# Walking an antibody across the surface of an ABM domain

The target is an ABM domain-containing protein from Actinomycetota, possibly one domain of a longer chain. The binder is an antibody Fv, a heavy and a light variable domain. Prefixes H: and L: mark their residues, and residues without a prefix belong to the target. Numbering runs sequentially along each chain shown, so it follows no antibody scheme.

Target sequence: MHAVVARSTINDFERGRQYLREKGIPSISQAPGFVAAQWVRLDEKTGTSMLTFESEEAANAAAEMLRTNPPAGDAVTINSIEVGEVVERV

Starting design: VH: EVQLVQSGAEVKKPGESLKISCKASGYDFTAYIIGWVRQMPGKGLEWMGIIFPGVSVTRYSPSFQGQVTISADKSISTAYLQWSSLKASDTAMYYCARLDFLSGSGDYWGQGTLVTVSS VL: DIQMTQSPSSLSASVGDRVTITCQASQDIGISLNWYQQKPGKAPKLLIYDSTKLQTGVPSRFSGSGSGTDFTLTISSLQPEDIATYYCQQGLNLYSMTFGQGTKVEIK

Here is the predicted structure of the unmutated complex.
Amino acid sequence: MHAVVARSTINDFERGRQYLREKGIPSISQAPGFVAAQWVRLDEKTGTSMLTFESEEAANAAAEMLRTNPPAGDAVTINSIEVGEVVERV
Amino acid sequence: EVQLVQSGAEVKKPGESLKISCKASGYDFTAYIIGWVRQMPGKGLEWMGIIFPGVSVTRYSPSFQGQVTISADKSISTAYLQWSSLKASDTAMYYCARLDFLSGSGDYWGQGTLVTVSS
Amino acid sequence: DIQMTQSPSSLSASVGDRVTITCQASQDIGISLNWYQQKPGKAPKLLIYDSTKLQTGVPSRFSGSGSGTDFTLTISSLQPEDIATYYCQQGLNLYSMTFGQGTKVEIK
Repeated sequence: MHAVVARSTINDFERGRQYLREKGIPSISQAPGFVAAQWVRLDEKTGTSMLTFESEEAANAAAEMLRTNPPAGDAVTINSIEVGEVVERV
Repeated sequence: EVQLVQSGAEVKKPGESLKISCKASGYDFTAYIIGWVRQMPGKGLEWMGIIFPGVSVTRYSPSFQGQVTISADKSISTAYLQWSSLKASDTAMYYCARLDFLSGSGDYWGQGTLVTVSS
Repeated sequence: DIQMTQSPSSLSASVGDRVTITCQASQDIGISLNWYQQKPGKAPKLLIYDSTKLQTGVPSRFSGSGSGTDFTLTISSLQPEDIATYYCQQGLNLYSMTFGQGTKVEIK
């Protein structure tokens, strides 16, 4: 099990949240090997997310799609996307 | 420059097999979905199915499940549409398209492959 | 399956006219609606994605609106080169995407 971890700058929270609800969540829920996701607001301007996948191959493919096609236009700027092993989860 | 170049027109008889191709260039093949669309003569567009080339996962529209095979070879950035036994009702134009994962929109399309199946 | 119903099936208008084409989804699809133009003998060309966003290189006389189940493509001033068939397509369900039946636009 592997996760795609993103760090982002939130330029417009309400527009970013609306995009996530209307497009981001429906689309990522259909990605091959998708398990779970969490989008976290760390402060007014800072966000992070963890997208968990069944395999490293599935996580890497999703990461490439997100790097090439960043969501949310100018409402959220993705600063980094990394893939890592899920060590524990409940 | 993004391009999708499809294989040439085919004239076939019922019962024959066929595999047509869609070669992508100018972008990361594994970062987008490839989809196939049928257009029967004088008719509208019909979605057939998709492939996620990065993981070789294929999904079919319900009416095309079991009727065709969609595949890809990412080492040559090529997607395929294949029939094991053609029918006259398979006579149509077939397009491949690059799909954006988030919008589900096809922003670049192949030129089309005309398949004619007649006795 | 999400059914997409376009209206009208065909129309004829003069150069300079405002043209509207509607598309209705059988269930709520949010903003997941894309519009295409297809000229005779050519592949479809993306015009509008996510209901309102203009694809790069598409003339600004094309615009889209709507959310939920009712969507509209507008050509503010019809030009001779806009003779084509126009299709809507829902992009919400990637595993069962569907097109509307098409709207043929002609010049009087």

All structures and binding outcomes here are computed; nothing has been measured at the bench.

In its modelled pose, the starting design lies across target helices and nearby loops. In the second heavy-chain CDR, H:F52 packs on P32 and M65, H:V55 on P32 and E57, and H:V57 on P32. In the third, H:F101 packs on S27, I28, A31 and M65, while the backbone of H:L102 hydrogen-bonds to K23 and S27. The light chain covers the other side: L:D50 forms a salt bridge with K23, L:S32 hydrogen-bonds to K23, and L:L92, L:L94 and L:Y95 gather around Q30. One awkward spot is H:D28, an acid close to the acidic E64.

Each step below is compared with the best design so far.

1. Given F to G at position H:52, the variant is expected to fall far short of the best design so far in binding the target. H:F52 sits in the second heavy CDR, with its ring against P32 and M65. Glycine has no side chain to fill that space, which probably explains the loss; the model no longer places the variant with confidence. The starting design stays the best.

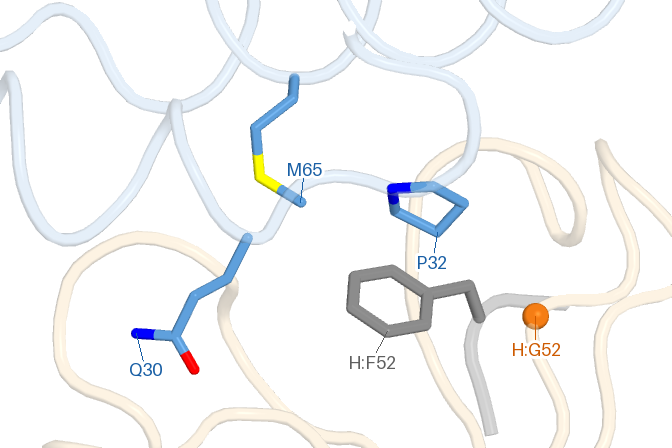
H:F52 (gray) and its replacement G52 (orange), near target residues Q30, P32 and M65 (blue). These views use one predicted model apiece and draw its polar contacts as dashes; the text follows the consensus of the predictions, so the two can differ.

2. Assessed with F to D at position H:52 and V to K at position H:55, the binder is predicted to underperform the best design so far by a wide margin. Phenylalanine packs on P32 and M65, and valine on P32 and E57. Both mutations put a charge beside nonpolar P32, a likely penalty, though the two can't be separated and no reliable pose remains to inspect. The starting design is kept.

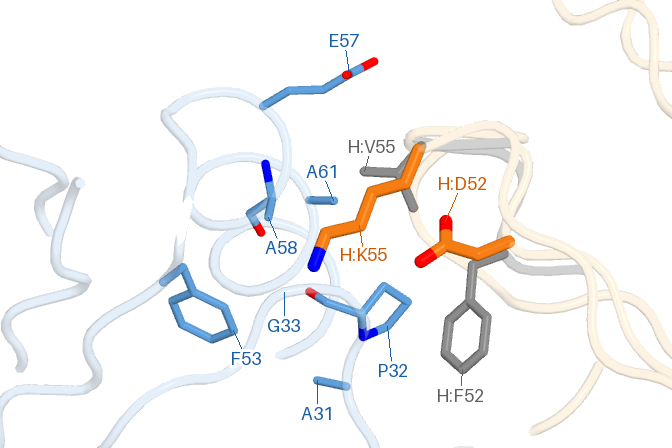
F to D at H:52 and V to K at H:55, laid onto the earlier design's pose, with P32, E57 and A61 among the target residues drawn.

3. What L to I at position H:102 does, basically, is boost predicted binding, and by a large margin. This residue is in the third heavy CDR. Leucine packs on P71, and its backbone hydrogen-bonds to K23 and S27. Isoleucine keeps the backbone bond to S27 and packs on Y19, K23, G24 and P71. Nearby, H:F101 now reaches L66, the H:S103 backbone bonds to K23, and L:I31 packs on Y19. The two side chains are equally greasy, so the difference is probably one of shape. This mutation is carried forward.

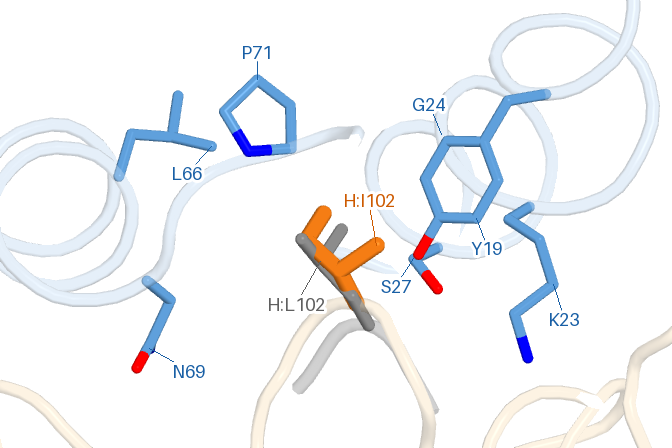
L to I at H:102, with target residues including Y19, K23, G24, S27 and P71.

4. Relative to the best design so far, S to T at position H:103 is predicted to weaken the association with the target greatly. Serine's contact is a hydrogen bond from its backbone to K23, which a threonine could in principle also make. The variant has no dependable pose, so the contacts don't explain the drop; threonine's extra bulk is one possible cause. Serine stays for now.

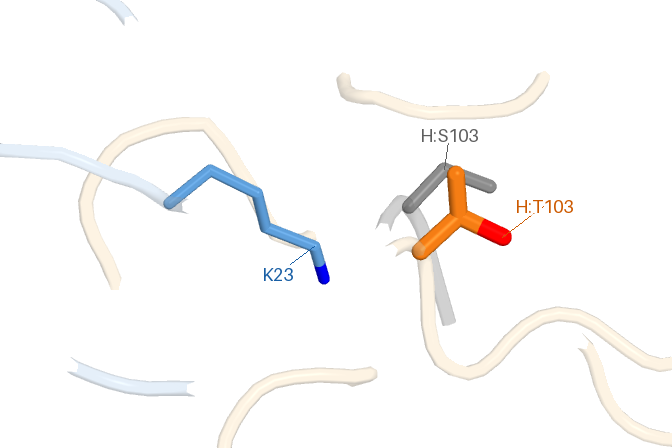
S to T at H:103, beside target K23.

5. When F to M at position H:52 and L to M at position L:94 are introduced into the best design so far, predicted binding to the target is severely weakened. H:F52 packs on P32 and M65; L:L94, in the third light CDR, packs on S27 and Q30 and bonds to Q30 through its backbone. Methionine is nonpolar too, but flexible and not aromatic, so greasiness alone may not be enough. Which mutation does the harm is unknown, and the pose is again unreliable. Neither is kept.

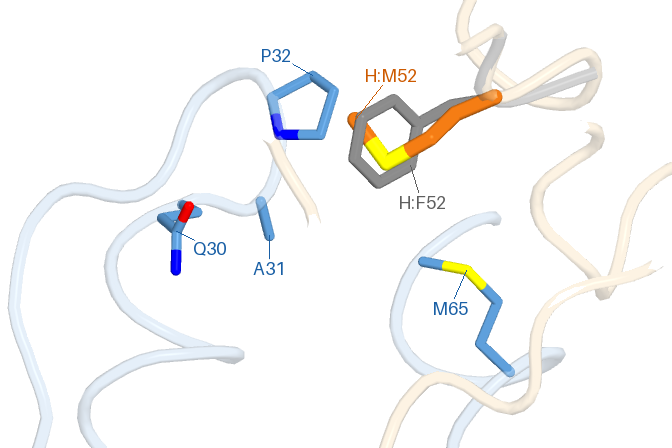
F to M at H:52, laid onto the earlier design's pose, with target residues including P32 and M65.

6. For D to Y at position H:100, I to V at position H:102 and L to E at position L:92, the model expects binding to fall, a plain loss but not a collapse. H:Y100 still packs on N69, as the aspartate did, and H:V102 keeps Y19 and K23 while losing G24 and P71. The clearer change is at L:92, where leucine's packing on P26 and backbone bond to Q30 give way to marginal contact with E22 and Q30. An acid near acidic E22 is a plausible culprit, but the trio isn't separated. The best design is unchanged.

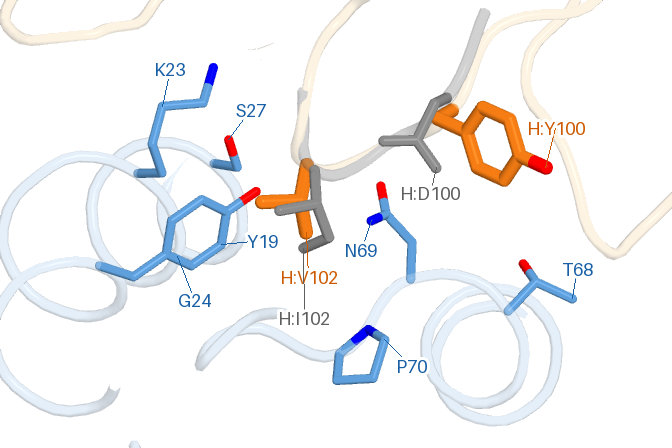
D to Y at H:100 and I to V at H:102, with target residues including Y19, K23, S27 and N69.

7. Given Y to H at position H:32 and N to P at position L:93, the variant is expected to fall far short of the best design so far in binding the target. Both original residues touch the target only lightly, H:Y32 at M65 and T68, and L:N93 at Q30. Lost contacts therefore don't account for so large a drop. Rigid proline may disturb the light-chain loop, but that is a guess. Both mutations are dropped.

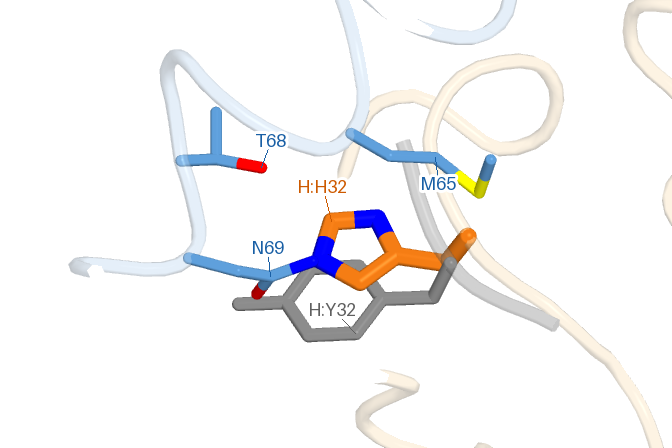
Y to H at H:32, laid onto the earlier design's pose, near target M65, T68 and N69.

8. Assessed with S to T at position H:103 and G to L at position L:30, the binder is predicted to outperform the best design so far. H:T103 keeps the backbone bond to K23. L:G30, in the first light CDR, has no steady contact, whereas L:L30 packs on E22. Some packing is lost, by H:I102 on P71 and L:L94 on S27. Step 4 tested the same threonine alone and it did badly, so leucine appears to make the difference when threonine is present, probably by adding a side chain where there was none. Both mutations are carried forward.

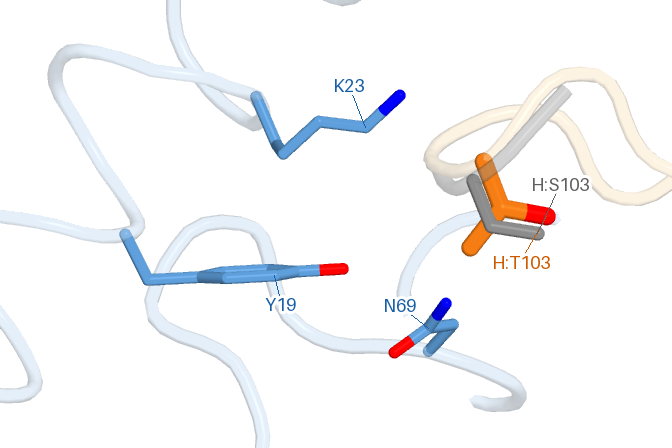
S to T at H:103, with target residues Y19, K23 and N69.

9. What G to F at position H:104 does, basically, is reduce predicted binding. Glycine makes no steady contact here; phenylalanine packs on S27, and H:I102 regains P71. In exchange, H:D100 loses its hydrogen bond to N69, and H:F101 loses its backbone bond to S27 and its packing on L66. The bulky ring probably shifts the loop at a net cost. Glycine stays for now.

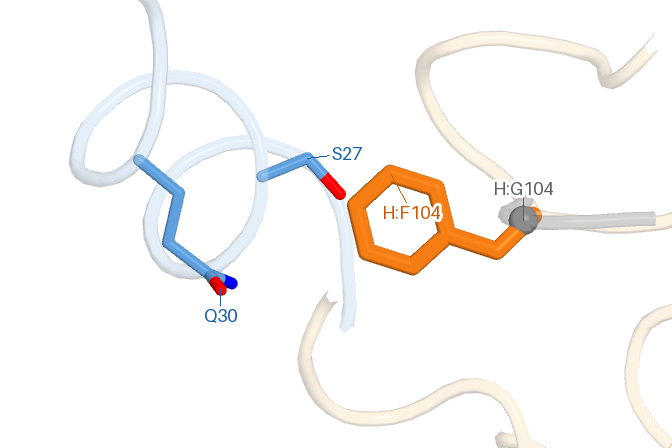
G to F at H:104, near target S27 and Q30.

10. Relative to the best design so far, G to A at position H:54, D to R at position H:100 and G to F at position H:104 together are predicted to strengthen the association with the target. H:A54 packs on A61, where glycine barely reached. H:R100 gives up aspartate's hydrogen bond to N69 and keeps only slight contact. H:F104 again packs on S27, H:I102 gains G24 and P71, and the L:G91 backbone bonds to K23, although H:F101 loses its contacts with S27. Since phenylalanine alone did worse in step 9, one or both partners probably compensate; which one is unresolved. All three are carried forward.

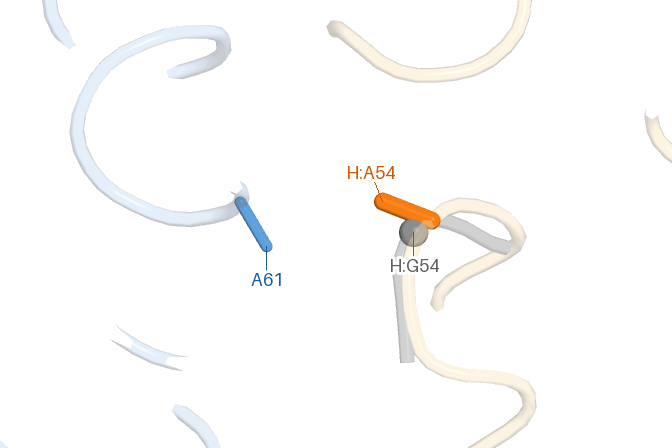
G to A at H:54, facing target A61.

11. When G to A at position H:106 and Q to H at position L:55 are introduced into the best design so far, predicted binding to the target is left essentially unchanged. None of these residues, old or new, has a steady contact with the target, which fits the result. The best design stays as it was.

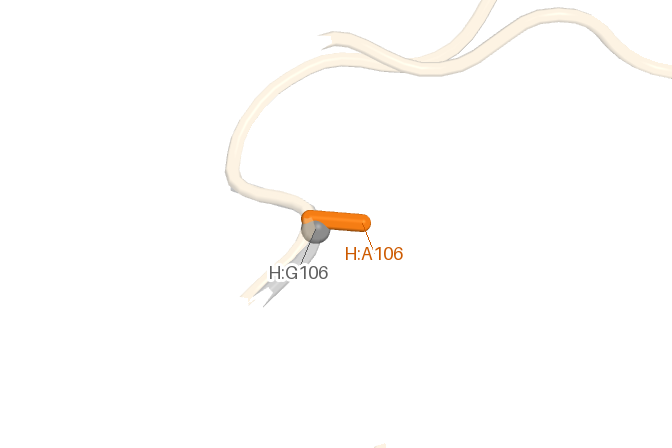
G to A at H:106, with no target residue close enough to be drawn.

12. For A to K at position H:54 and V to K at position H:55, the model expects binding to fall sharply. H:K54 still packs on A61 and gains a salt bridge with E64. H:K55 keeps E57 but loses P32, and contacts elsewhere go too: H:I102 with G24, L:S32 packing on K23, and L:D50 on Y19. The new salt bridge evidently doesn't pay for the losses, perhaps because lysine suits the nonpolar patch at P32 poorly. Neither lysine is kept.

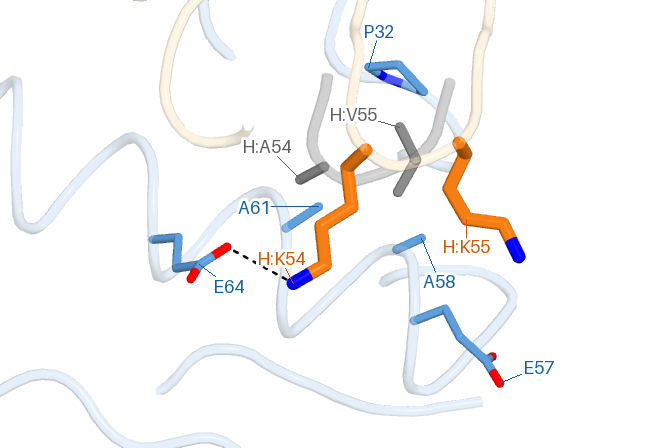
A to K at H:54 and V to K at H:55, with target residues including P32, E57, A61 and E64.

13. Given Y to L at position H:32, F to W at position H:52 and V to I at position H:55, the variant is expected to fall far short of the best design so far in binding the target. Yet H:L32 packs on T68, H:W52 packs on A31 as well as P32 and M65, and H:I55 keeps P32 and E57. H:I102 does lose G24 and N69 while gaining S27. These contacts don't explain so large a drop; crowding by the larger tryptophan is only a possibility. All three are dropped.

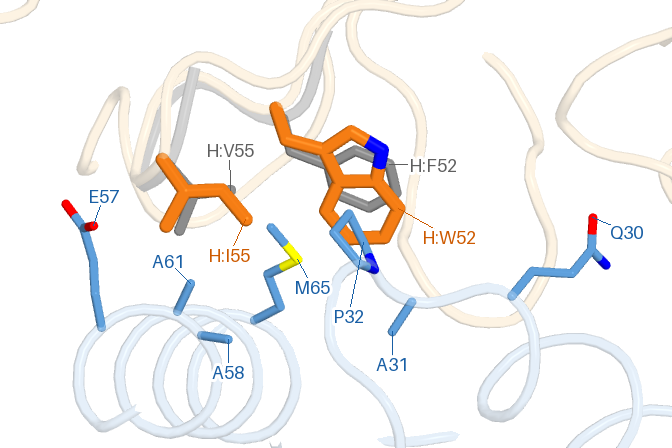
F to W at H:52 and V to I at H:55, with target residues including A31, P32, E57 and M65.

14. Assessed with A to G at position H:31, the binder is predicted to perform like the best design so far. Alanine, in the first heavy CDR, packs on E64; glycine only grazes E64 and M65, while H:R100 now packs on N69. Alanine's side chain is tiny, so little is probably at stake. Alanine stays.

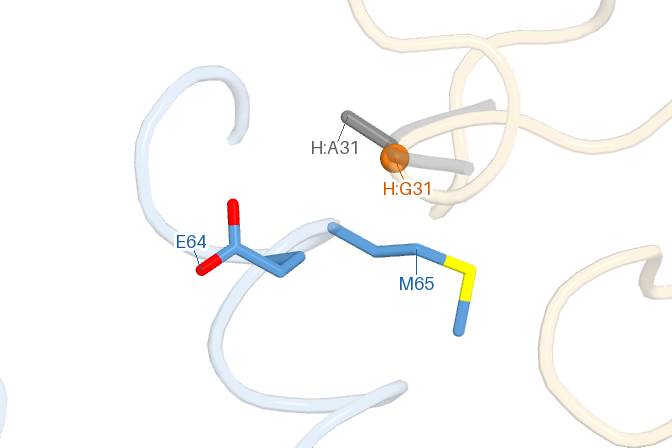
A to G at H:31, near target E64 and M65.

15. What D to N at position H:28 and Y to W at position H:32 do, basically, is leave predicted binding as it was. Asparagine removes the like-charge clash and hydrogen-bonds to E64, while tryptophan touches M65, T68 and N69 as lightly as tyrosine did. The relief at E64 may be worth little at this edge, or the two mutations may offset each other. The best design is unchanged.

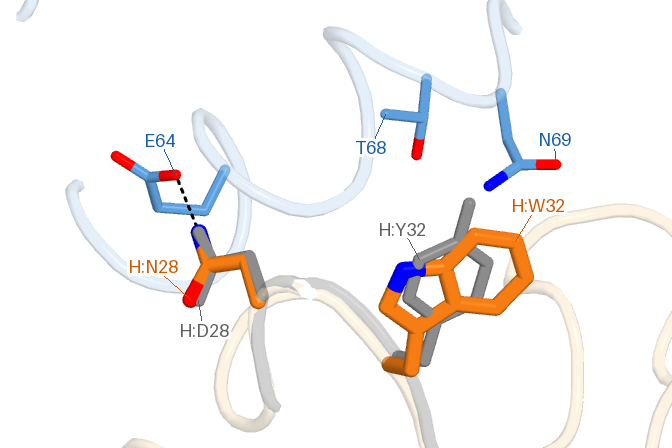
D to N at H:28 and Y to W at H:32, with target residues E64, T68 and N69.

16. Relative to the best design so far, D to S at position H:28, F to R at position H:101 and L to P at position L:30 are together predicted to weaken the association with the target greatly. H:F101 packs on I28, A31, M65 and L66, and L:L30 on E22; H:D28 sits near E64. Placing charged arginine in that nonpolar pocket is the likeliest problem, but the three aren't separated and the pose is unreliable. None is kept.

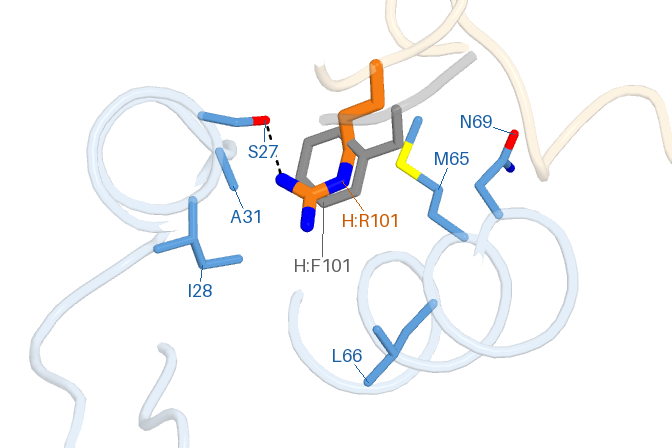
F to R at H:101, with target residues including I28, A31, M65 and L66.

The best design overall is the one from step 10. It carries A54, R100, I102, T103 and F104 in the heavy chain and L30 in the light chain, and is predicted to bind far better than the starting design.

Final design: VH: EVQLVQSGAEVKKPGESLKISCKASGYDFTAYIIGWVRQMPGKGLEWMGIIFPAVSVTRYSPSFQGQVTISADKSISTAYLQWSSLKASDTAMYYCARLRFITFSGDYWGQGTLVTVSS VL: DIQMTQSPSSLSASVGDRVTITCQASQDILISLNWYQQKPGKAPKLLIYDSTKLQTGVPSRFSGSGSGTDFTLTISSLQPEDIATYYCQQGLNLYSMTFGQGTKVEIK

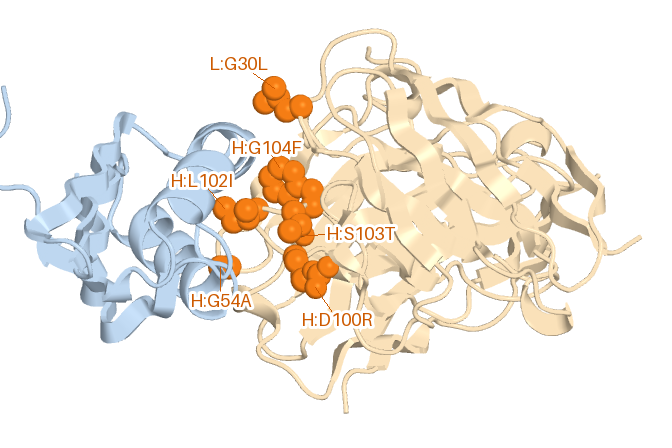
The whole final complex, target in pale blue and binder in pale orange, with the side chains that differ from the start shown as orange spheres.

What does this target want from a binder? The predictions favor a nonpolar heavy-chain core against P32, M65, I28, A31 and L66. Position H:52 wants phenylalanine: glycine alone fails badly, and aspartate, methionine and tryptophan each appear in failing combinations. Keep valine at H:55, since lysine there sits in two failing pairs, and keep an aromatic at H:101, with the caution that arginine was tested only in company. At H:102, isoleucine clearly beats leucine.

On the light-chain side, the predictions favor leucine at L:30 against E22, polar L:S32 and L:D50 near K23 and Y19, and backbone hydrogen bonds to Q30 from L:92 and L:94. An acid at L:92 is best avoided, though that evidence comes from a mixed trio.

Some choices depend on their partners. Threonine at H:103 is favored only alongside L:L30, and phenylalanine at H:104 only alongside A54 and R100. Positions H:31, H:106 and L:55 tolerate the small changes tried. The broader lesson is to protect the nonpolar core first, and not to expect a new salt bridge at its edge to make up for damage there.